# Editing an antibody against a Myb/SANT-like domain

How does an antibody grip a surface where greasy side chains sit among charged ones? This site, on a Myb/SANT-like DNA-binding domain-containing protein from Dreissena polymorpha, mixes both across its helices and a loop, and covering one kind risks burying the other. All structures and binding outcomes here come from computation, not experiment.

Target: MEEEDMNESSQCHSWSKKEIDILLELVIENKNLLEGKHGPSVTEANKRKKWQEIVSAINACGVALRTVDTCKKKLRDLKKNARDYLNSFKVPKTGGGKEKKKLWYYDVVLDHIIGRDSPFLHGIAGN

Starting antibody Fv: VH: QVQLQQSGAELMKPGASVKISCKATGYKYDYMDIEWVKQRPGHGLEWIGEIHTYDGDINYNEKFKGKATFTADTSSNTAYMQLSSLTSEDSAVYYCARTKTKFLAGMDYWGQGTSVTVSS VL: DIKMTQSPSSMYASLGERVTITCKASQDVFIMLSWFQQKPGKSPKTLIYRTSQLADGVPSRFSGSGSGQDYSLTISSLEYEDMGIYYCLQDFGDPLTFGSGTKLEIK

The predicted pose of the binder on its target:
């Protein structure tokens, strides 16, 4: 899991809190377009344009030079991490098992990007 | 209901330090982002900085580095701002404000304000 | 720092009129803009976040719009209780910066 080490052709930087904040805020605001299935404005061209705008906002932070692909990968990783955190409460305790630190973005991602009733979470629950 | 309760008004001497508290209640998350804002009469609103209490991440406005110091006690849901080396320019009303999350609402809950008066 | 230029600095309007207040940012703030109302002796109250989202308990006569550098707050039909000072805030860039305020007076 070395995505930060391979993020950019010119610089290798881990994702800052500010970059993650911008990514999540803009994804939430544009969720219907980016994850929507149909509608006159929901087109591949419009999705591509929006991702370029999101990438431009992130890069304006001056931390790194991200690409659409690395931003999409980061979003997938944030969603996975939030899901894995949620699932850590379903594993029986072990003697050393004080577990996963709750990161600041987990509730945001679960509530506003994944949705707590999502099949993405149900397939993991195992109950 | 989220409520932010600030400590009371302070009358201070030049050169002293003051510590303002901001206690959050009605709040179910293990974290809060607390913003600190200064308002002087006729000067509008000025952002001092923020503290993210879950991990202690702190961002200061460059103008207030060395003037303001943020701390927090997550067990009591209380954030603190200390102002050091007080001058008459520090006489203002100071607000704490909370964002439920940065992504859904900006400063959506405000404390009642703490008046600091620095005597000349 | 991102400079927020708020216009007008003050204005007069009659009950029932449509009121528009604007903020211009010195660079794109990517819809990360909020509006606040402050009445005399009170703390600010959040009206709008993320450009167009109404905060809880805010009357529907308030609306926000904009993108890029240009944002506006509209009160569709002015009521007496809307008198006060209005501020915008960008929360895209550090430091966070407020507009200088618009005093709304009713005549």
């Amino acid at each position: 899991m070395e995505e930060e080490d391979m993020n950019e052709s010119s610089q290798c930087h881990s994702w800052s809190k500010k970059e993650i904040d911008i990514l999540l805020e803009l994804v939430i605001e544009n969720k219907n377009l980016l994850e929507g299935k149909h509608g006159p404005s929901v087109t591949e061209a419009n999705k591509r344009k929006k991702w370029q705008e999101i990438v431009s906002a992130i890069n304006a932070c001056g931390v790194a030079l991200r690409t659409v692909d690395t931003c999409k990968k980061k979003l997938r990783d944030l969603k996975k991490n939030a899901r894995d955190y949620l699932n850590s409460f379903k594993v029986p305790k072990t003697g050393g098992g004080k577990e996963k630190k709750k990161l600041w973005y987990y509730d945001v991602v679960l509530d506003h990007i994944i949705g707590r009733d999502s099949p993405f979470l149900h397939g993991i629950a195992g109950n | 209901q989220v409520q932010l309760q600030q400590s009371g008004a302070e009358l201070m001497k030049p050169g002293a330090s003051v510590k303002i508290s901001c206690k959050a209640t009605g709040y179910k998350y293990d974290y809060m982002d607390i913003e600190w804002v200064k308002q002087r009469p006729g000067h509008g609103l000025e952002w001092i900085g923020e503290i993210h209490t879950y991990d202690g991440d702190i961002n200061y406005n460059e103008k207030f580095k060395g003037k303001a110091t943020f701390t927090a006690d997550t067990s009591s849901n209380t954030a603190y701002m200390q102002l050091s080396s007080l001058t008459s320019e520090d006489s203002a009303v100071y607000y704490c404000a909370r964002t439920k999350t940065k992504f859904l609402a900006g400063m959506d809950y405000w404390g009642q304000g703490t008046s600091v008066t620095v005597s000349s | 720092d991102i400079k927020m230029t708020q216009s007008p600095s003050s204005m007069y309007a009659s009950l029932g009129e449509r009121v528009t207040i604007t903020c211009k940012a010195s660079q794109d703030v990517f819809i990360m803009l909020s509006w606040f109302q402050q009445k005399p002796g009170k703390s600010p109250k959040t009206l709008i976040y993320r450009t167009s989202q109404l905060a809880d308990g805010v009357p529907s006569r308030f609306s926000g719009s904009g993108s890029g550098q240009d944002y506006s707050l509209t009160i569709s039909s002015l009521e007496y209780e809307d008198m006060g000072i209005y501020y915008c805030l960008q929360d895209f860039g550090d430091p966070l910066t407020f507009g200088s305020g618009t005093k709304l007076e009713i005549k």

Numbering runs sequentially along each chain. Every candidate is built from, and compared with, the best design so far: the parent.

## Heavy-chain Y54E and light-chain D94S

Do these edits weaken or strengthen predicted binding?

Result: They weaken it sharply. In the parent, heavy-chain Y54 rests against target K102, and light-chain D94 grazes target K18. The candidate has no reliable pose, so the cause could be the lost ring, the shifted charges or both.

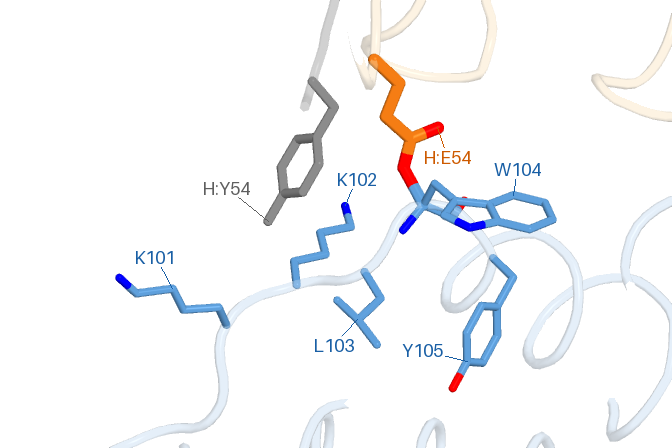
Heavy-chain Y54E near target K102 and W104, with the old side chain gray, the new one orange and target residues blue. Dashes in these pictures mark polar contacts in a single prediction; the text counts only contacts that most of the models share.

## Heavy-chain L104P and light-chain F30L

Is this pair a predicted upgrade?

Result: No, a steep downgrade. The parent sets heavy-chain L104 against target H112 and light-chain F30 against target A57. The candidate cannot be placed confidently. Proline may distort CDR-H3, or leucine may cover less helix than phenylalanine.

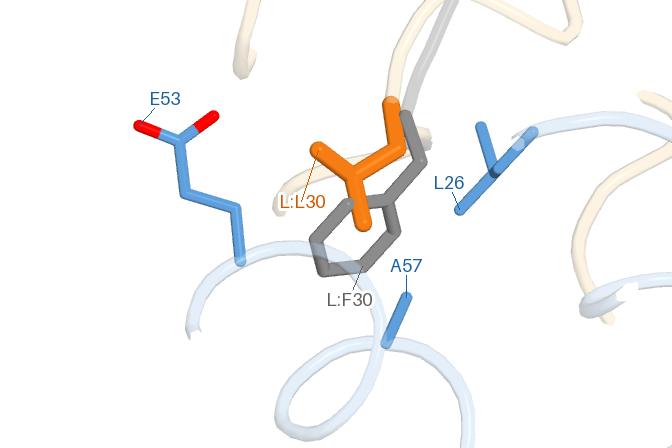
Light-chain F30L, overlaid on the parent's pose, near target L26, E53 and A57.

## Heavy-chain T101V and L104F

Do these edits compromise modelled binding relative to the parent?

Result: No, they roughly match it. Heavy-chain F104 meets target H112 as leucine does, while V101 gives up threonine's contact with target V108. The extra hydrophobicity brings no apparent gain, and the parent stays.

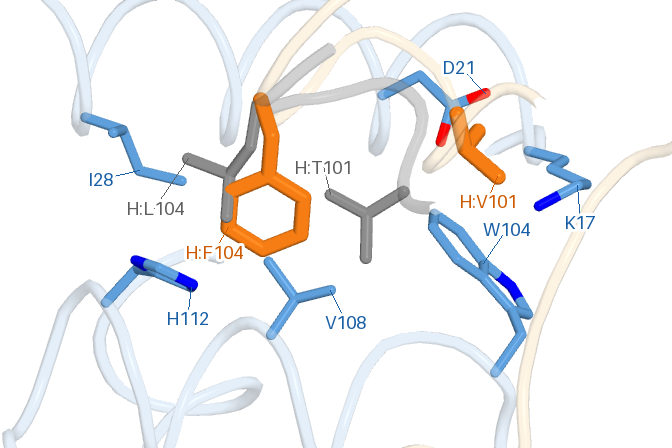
Heavy-chain L104F and T101V near target V108 and H112.

## Heavy-chain H52F and light-chain M32F

Is this candidate predicted to bind more tightly than the parent?

Result: Yes, more tightly. Both rings inherit their predecessors' partners: target K17 and W104 for heavy-chain F52, and target I22, E25 and L26 for light-chain F32. Heavy-chain D30 also gains a salt bridge to target K102. Flat, nonpolar rings may fit these patches more snugly, though neither edit is tested alone. Both carry forward into the new parent.

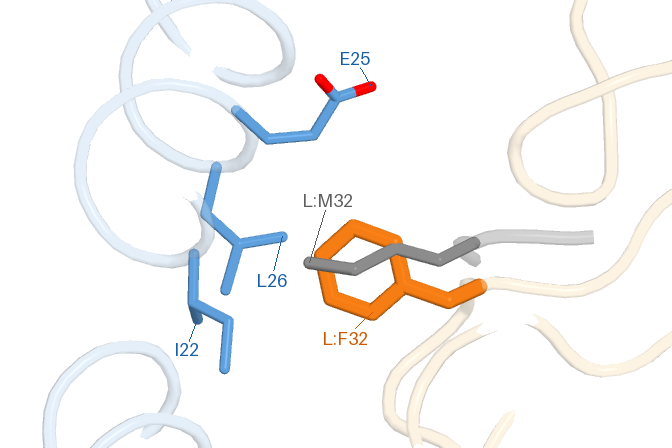
Light-chain M32F beside target I22, E25 and L26.

## Heavy-chain K102P and F103Y

Do these edits disrupt predicted association with the target?

Result: No, it is essentially unaffected. Heavy-chain K102 only brushes target K17 and D21, and proline finds no lasting partner. Heavy-chain F103 lies against target D21, E25 and V108; tyrosine keeps V108, picks up W104 and Y105, and makes a backbone hydrogen bond to K17. The exchanges seem to balance, and the parent stays.

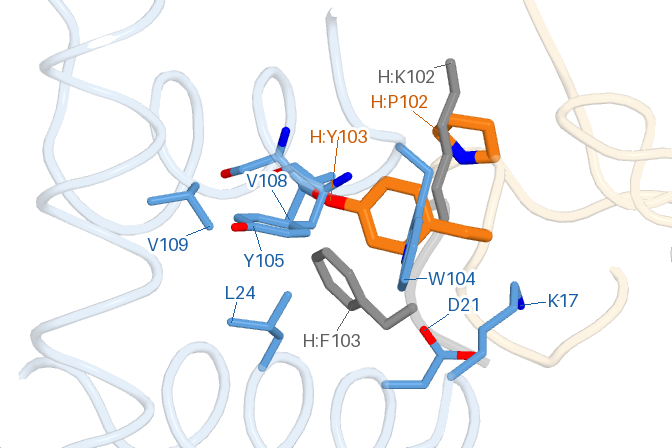
Heavy-chain F103Y and K102P near target K17, W104, Y105 and V108, with the parent overlaid on the candidate's pose.

## Heavy-chain Y31R and light-chain F30V

Does this pair raise predicted binding?

Result: It doesn't; it lowers it greatly. In the parent, heavy-chain Y31 leans on target W104, and light-chain F30 covers target S56, A57 and A60. No dependable pose emerges, plausibly because two aromatic contacts are removed at once.

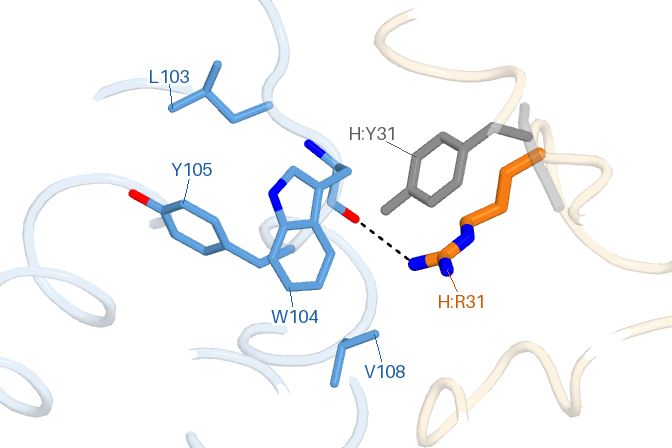
Heavy-chain Y31R near target L103, W104 and Y105.

## Heavy-chain L104E and light-chain F30L

Do these edits weaken or strengthen computed binding?

Result: They weaken it severely, leaving no trustworthy pose. Heavy-chain L104 has no stable contact in this parent, though glutamate would add charge near an acidic surface. Light-chain F30 again loses its ring over target S56, A57 and A60. Every replacement of F30 fares badly, suggesting the ring matters, but each comes with a second edit.

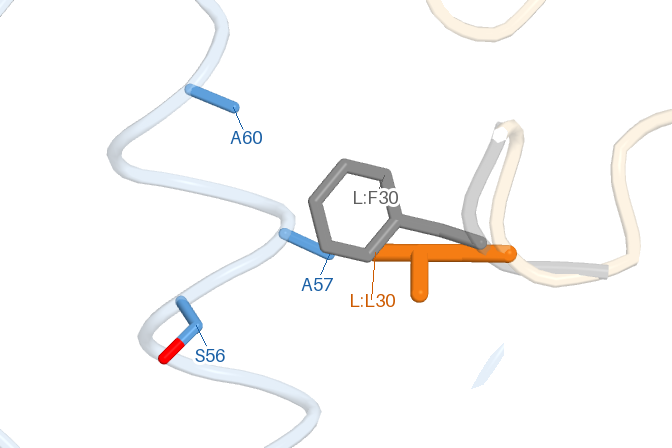
Light-chain F30L near target S56, A57 and A60.

## Heavy-chain Y29F and F103Y

Is moving a hydroxyl this way a predicted upgrade?

Result: No, a downgrade. Heavy-chain Y29 contacts target D107 and hydrogen-bonds to D111; phenylalanine does neither. Heavy-chain Y103 keeps only target D21. The heavy-chain D30 salt bridge and Y31 contact with target W104 also vanish. Since F103Y is tolerated alongside K102P, the missing Y29 hydroxyl is a reasonable suspect.

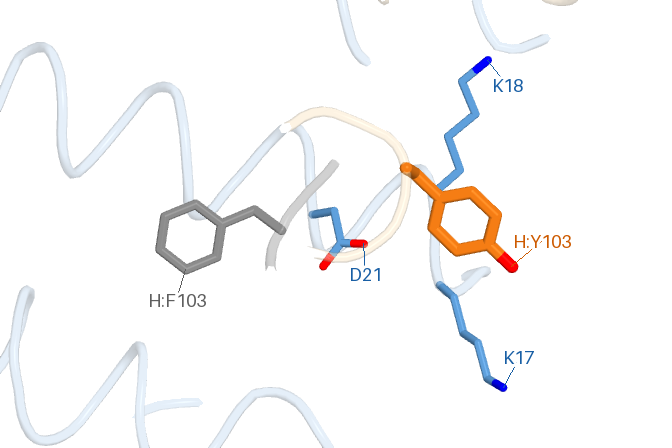
Heavy-chain F103Y near target K17, K18 and D21, with the parent overlaid on the candidate's pose.

## Heavy-chain Y54L and light-chain F92K

Do these edits compromise predicted binding relative to the parent?

Result: Yes, they compromise it. Heavy-chain L54 keeps target W104 but lets go of L103. Light-chain K92 retains the backbone hydrogen bond to target K18 but loses I22, A57 and A60, a nonpolar patch that probably suits lysine poorly. Light-chain residues 30 to 32 shed contacts too.

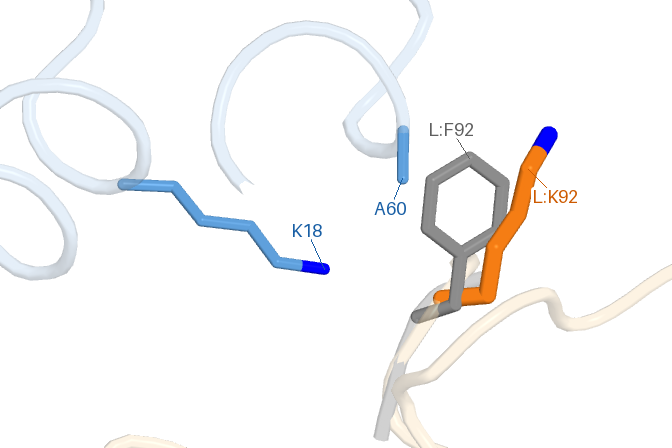
Light-chain F92K near target K18 and A60, with the parent overlaid on the candidate's pose.

## Heavy-chain Y54V and light-chain F92L

Is this candidate expected to bind more tightly than the parent?

Result: No, less tightly. Heavy-chain V54 holds neither target L103 nor W104, and heavy-chain F52 slips off W104. Light-chain L92 keeps target K18 and I22 but misses both alanines. Hydrophobicity alone seems insufficient without the reach of the rings.

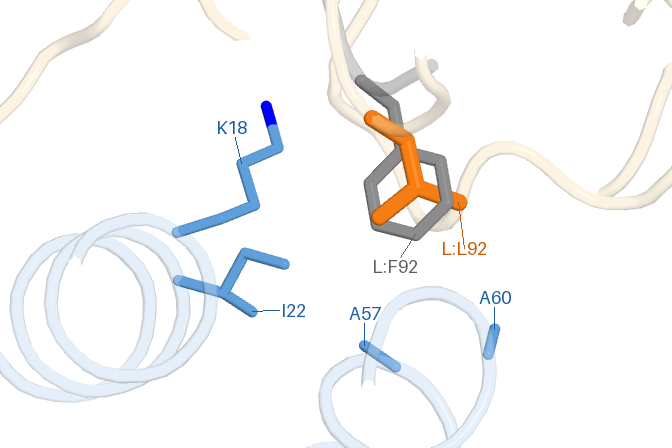
Light-chain F92L near target K18, I22, A57 and A60.

## Heavy-chain K102P and light-chain D91S

Do these edits disrupt modelled association?

Result: No, they promote it. Heavy-chain P102 now nestles against target V108, replacing lysine's glancing contacts with K17 and D21. Light-chain D91 skims target K18, while serine has no steady partner. Proline may stiffen CDR-H3 and remove repulsion from K17, but its earlier pairing is neutral, so it cannot take sole credit. Both edits join the parent.

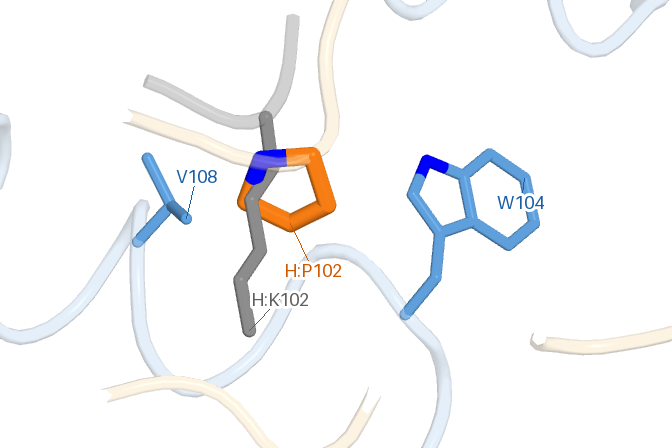
Heavy-chain K102P near target W104 and V108.

## Heavy-chain D33F and T99Q

Does this pair raise predicted binding?

Result: It doesn't; it lowers it drastically. Heavy-chain D33 hardly reaches target K17, phenylalanine only grazes K17 and D21, and position 99 has no firm contact either way. The contacts don't explain the drop; the larger side chains might crowd the antibody's own loops.

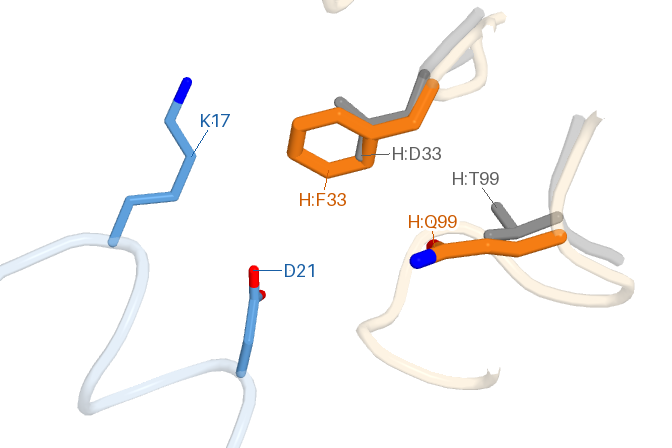
Heavy-chain D33F and T99Q near target K17 and D21.

## Heavy-chain M32Y and light-chain G93S

Do these edits weaken or strengthen predicted binding?

Result: Neither; it's about steady. Heavy-chain position 32 has no consistent target contact before or after, and light-chain S93 brushes target K18 as glycine does. Both appear peripheral, and the parent stays.

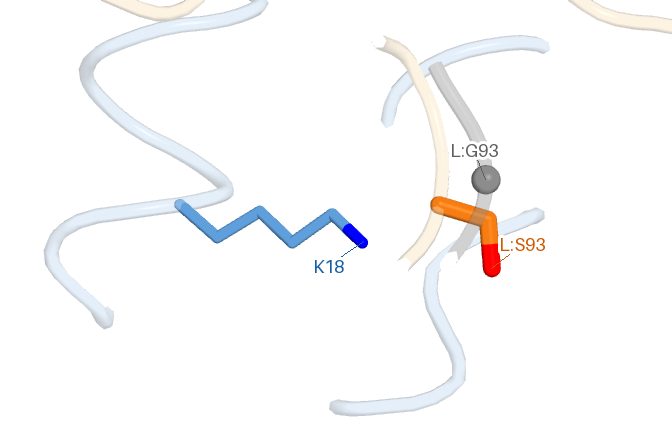
Light-chain G93S near target K18.

## Heavy-chain Y29R and D30E

Is this pair a predicted upgrade?

Result: No, a downgrade. Heavy-chain R29 forms a salt bridge with target D107, but forfeits tyrosine's packing against D107 and V108 and its hydrogen bonds to D111 and H112. Heavy-chain E30 fails to keep aspartate's bridge to target K102, and heavy-chain K28 loses its bridge to D111. One new ion pair apparently cannot replace that network.

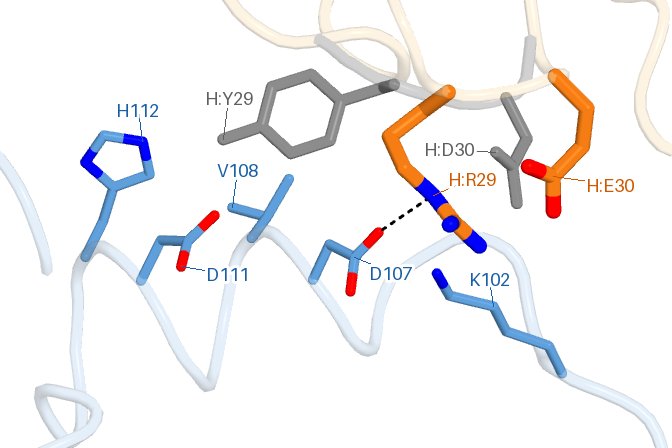
Heavy-chain Y29R and D30E near target K102, D107, D111 and H112.

## Heavy-chain F103N and light-chain F92T

Do these edits compromise computed binding relative to the parent?

Result: Yes, heavily. Heavy-chain F103 spans target D21, L24, E25, I28 and V108; asparagine offers just a hydrogen bond to E25. Light-chain T92 keeps the backbone bond to target K18 but abandons I22, A57 and A60. Small polar groups probably leave both patches poorly covered.

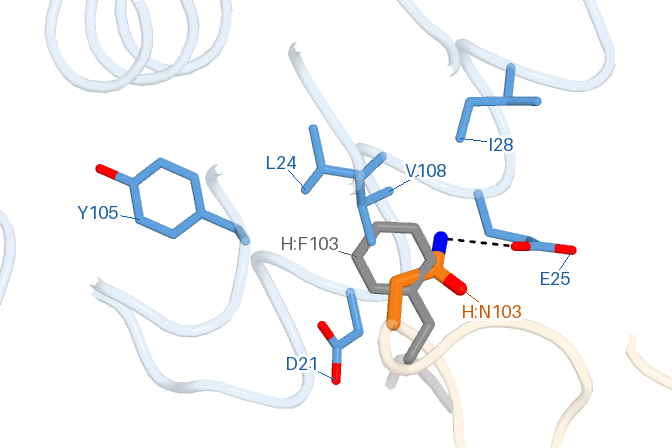
Heavy-chain F103N near target D21, L24, E25, I28 and V108.

## What this target wants

The best design carries heavy-chain H52F and K102P with light-chain M32F and D91S. Its predicted binding is far better than the start's, and its modelled interface is moderately confident.

Final design: VH: QVQLQQSGAELMKPGASVKISCKATGYKYDYMDIEWVKQRPGHGLEWIGEIFTYDGDINYNEKFKGKATFTADTSSNTAYMQLSSLTSEDSAVYYCARTKTPFLAGMDYWGQGTSVTVSS VL: DIKMTQSPSSMYASLGERVTITCKASQDVFIFLSWFQQKPGKSPKTLIYRTSQLADGVPSRFSGSGSGQDYSLTISSLEYEDMGIYYCLQSFGDPLTFGSGTKLEIK

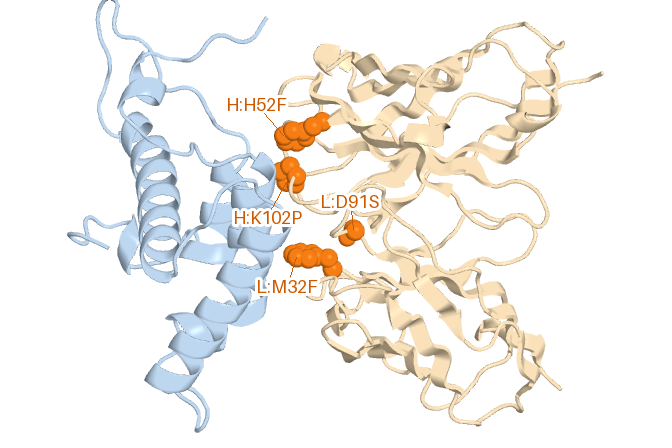
The final complex, with the target pale blue, the antibody pale orange and side chains that differ from the start as orange spheres.

Edits come in pairs, so individual preferences are inferences. The predictions favor aromatic rings over the helices: heavy-chain F103 at target L24, I28 and V108, light-chain F32 at L26, and light-chain F30 and F92 around A57 and A60. They also favor heavy-chain Y31, F52 and Y54 around target W104, with compact P102 against V108.

Polar contacts complete the modelled interface. Heavy-chain Y29 hydrogen-bonds to target D111 and H112, heavy-chain K28 and D30 pair with target D111 and K102, and light-chain R50 pairs with target E25 and E29.

The predictions disfavor trading those rings for smaller or charged side chains, removing the heavy-chain Y29 hydroxyl, and enlarging heavy-chain D33 and T99 together.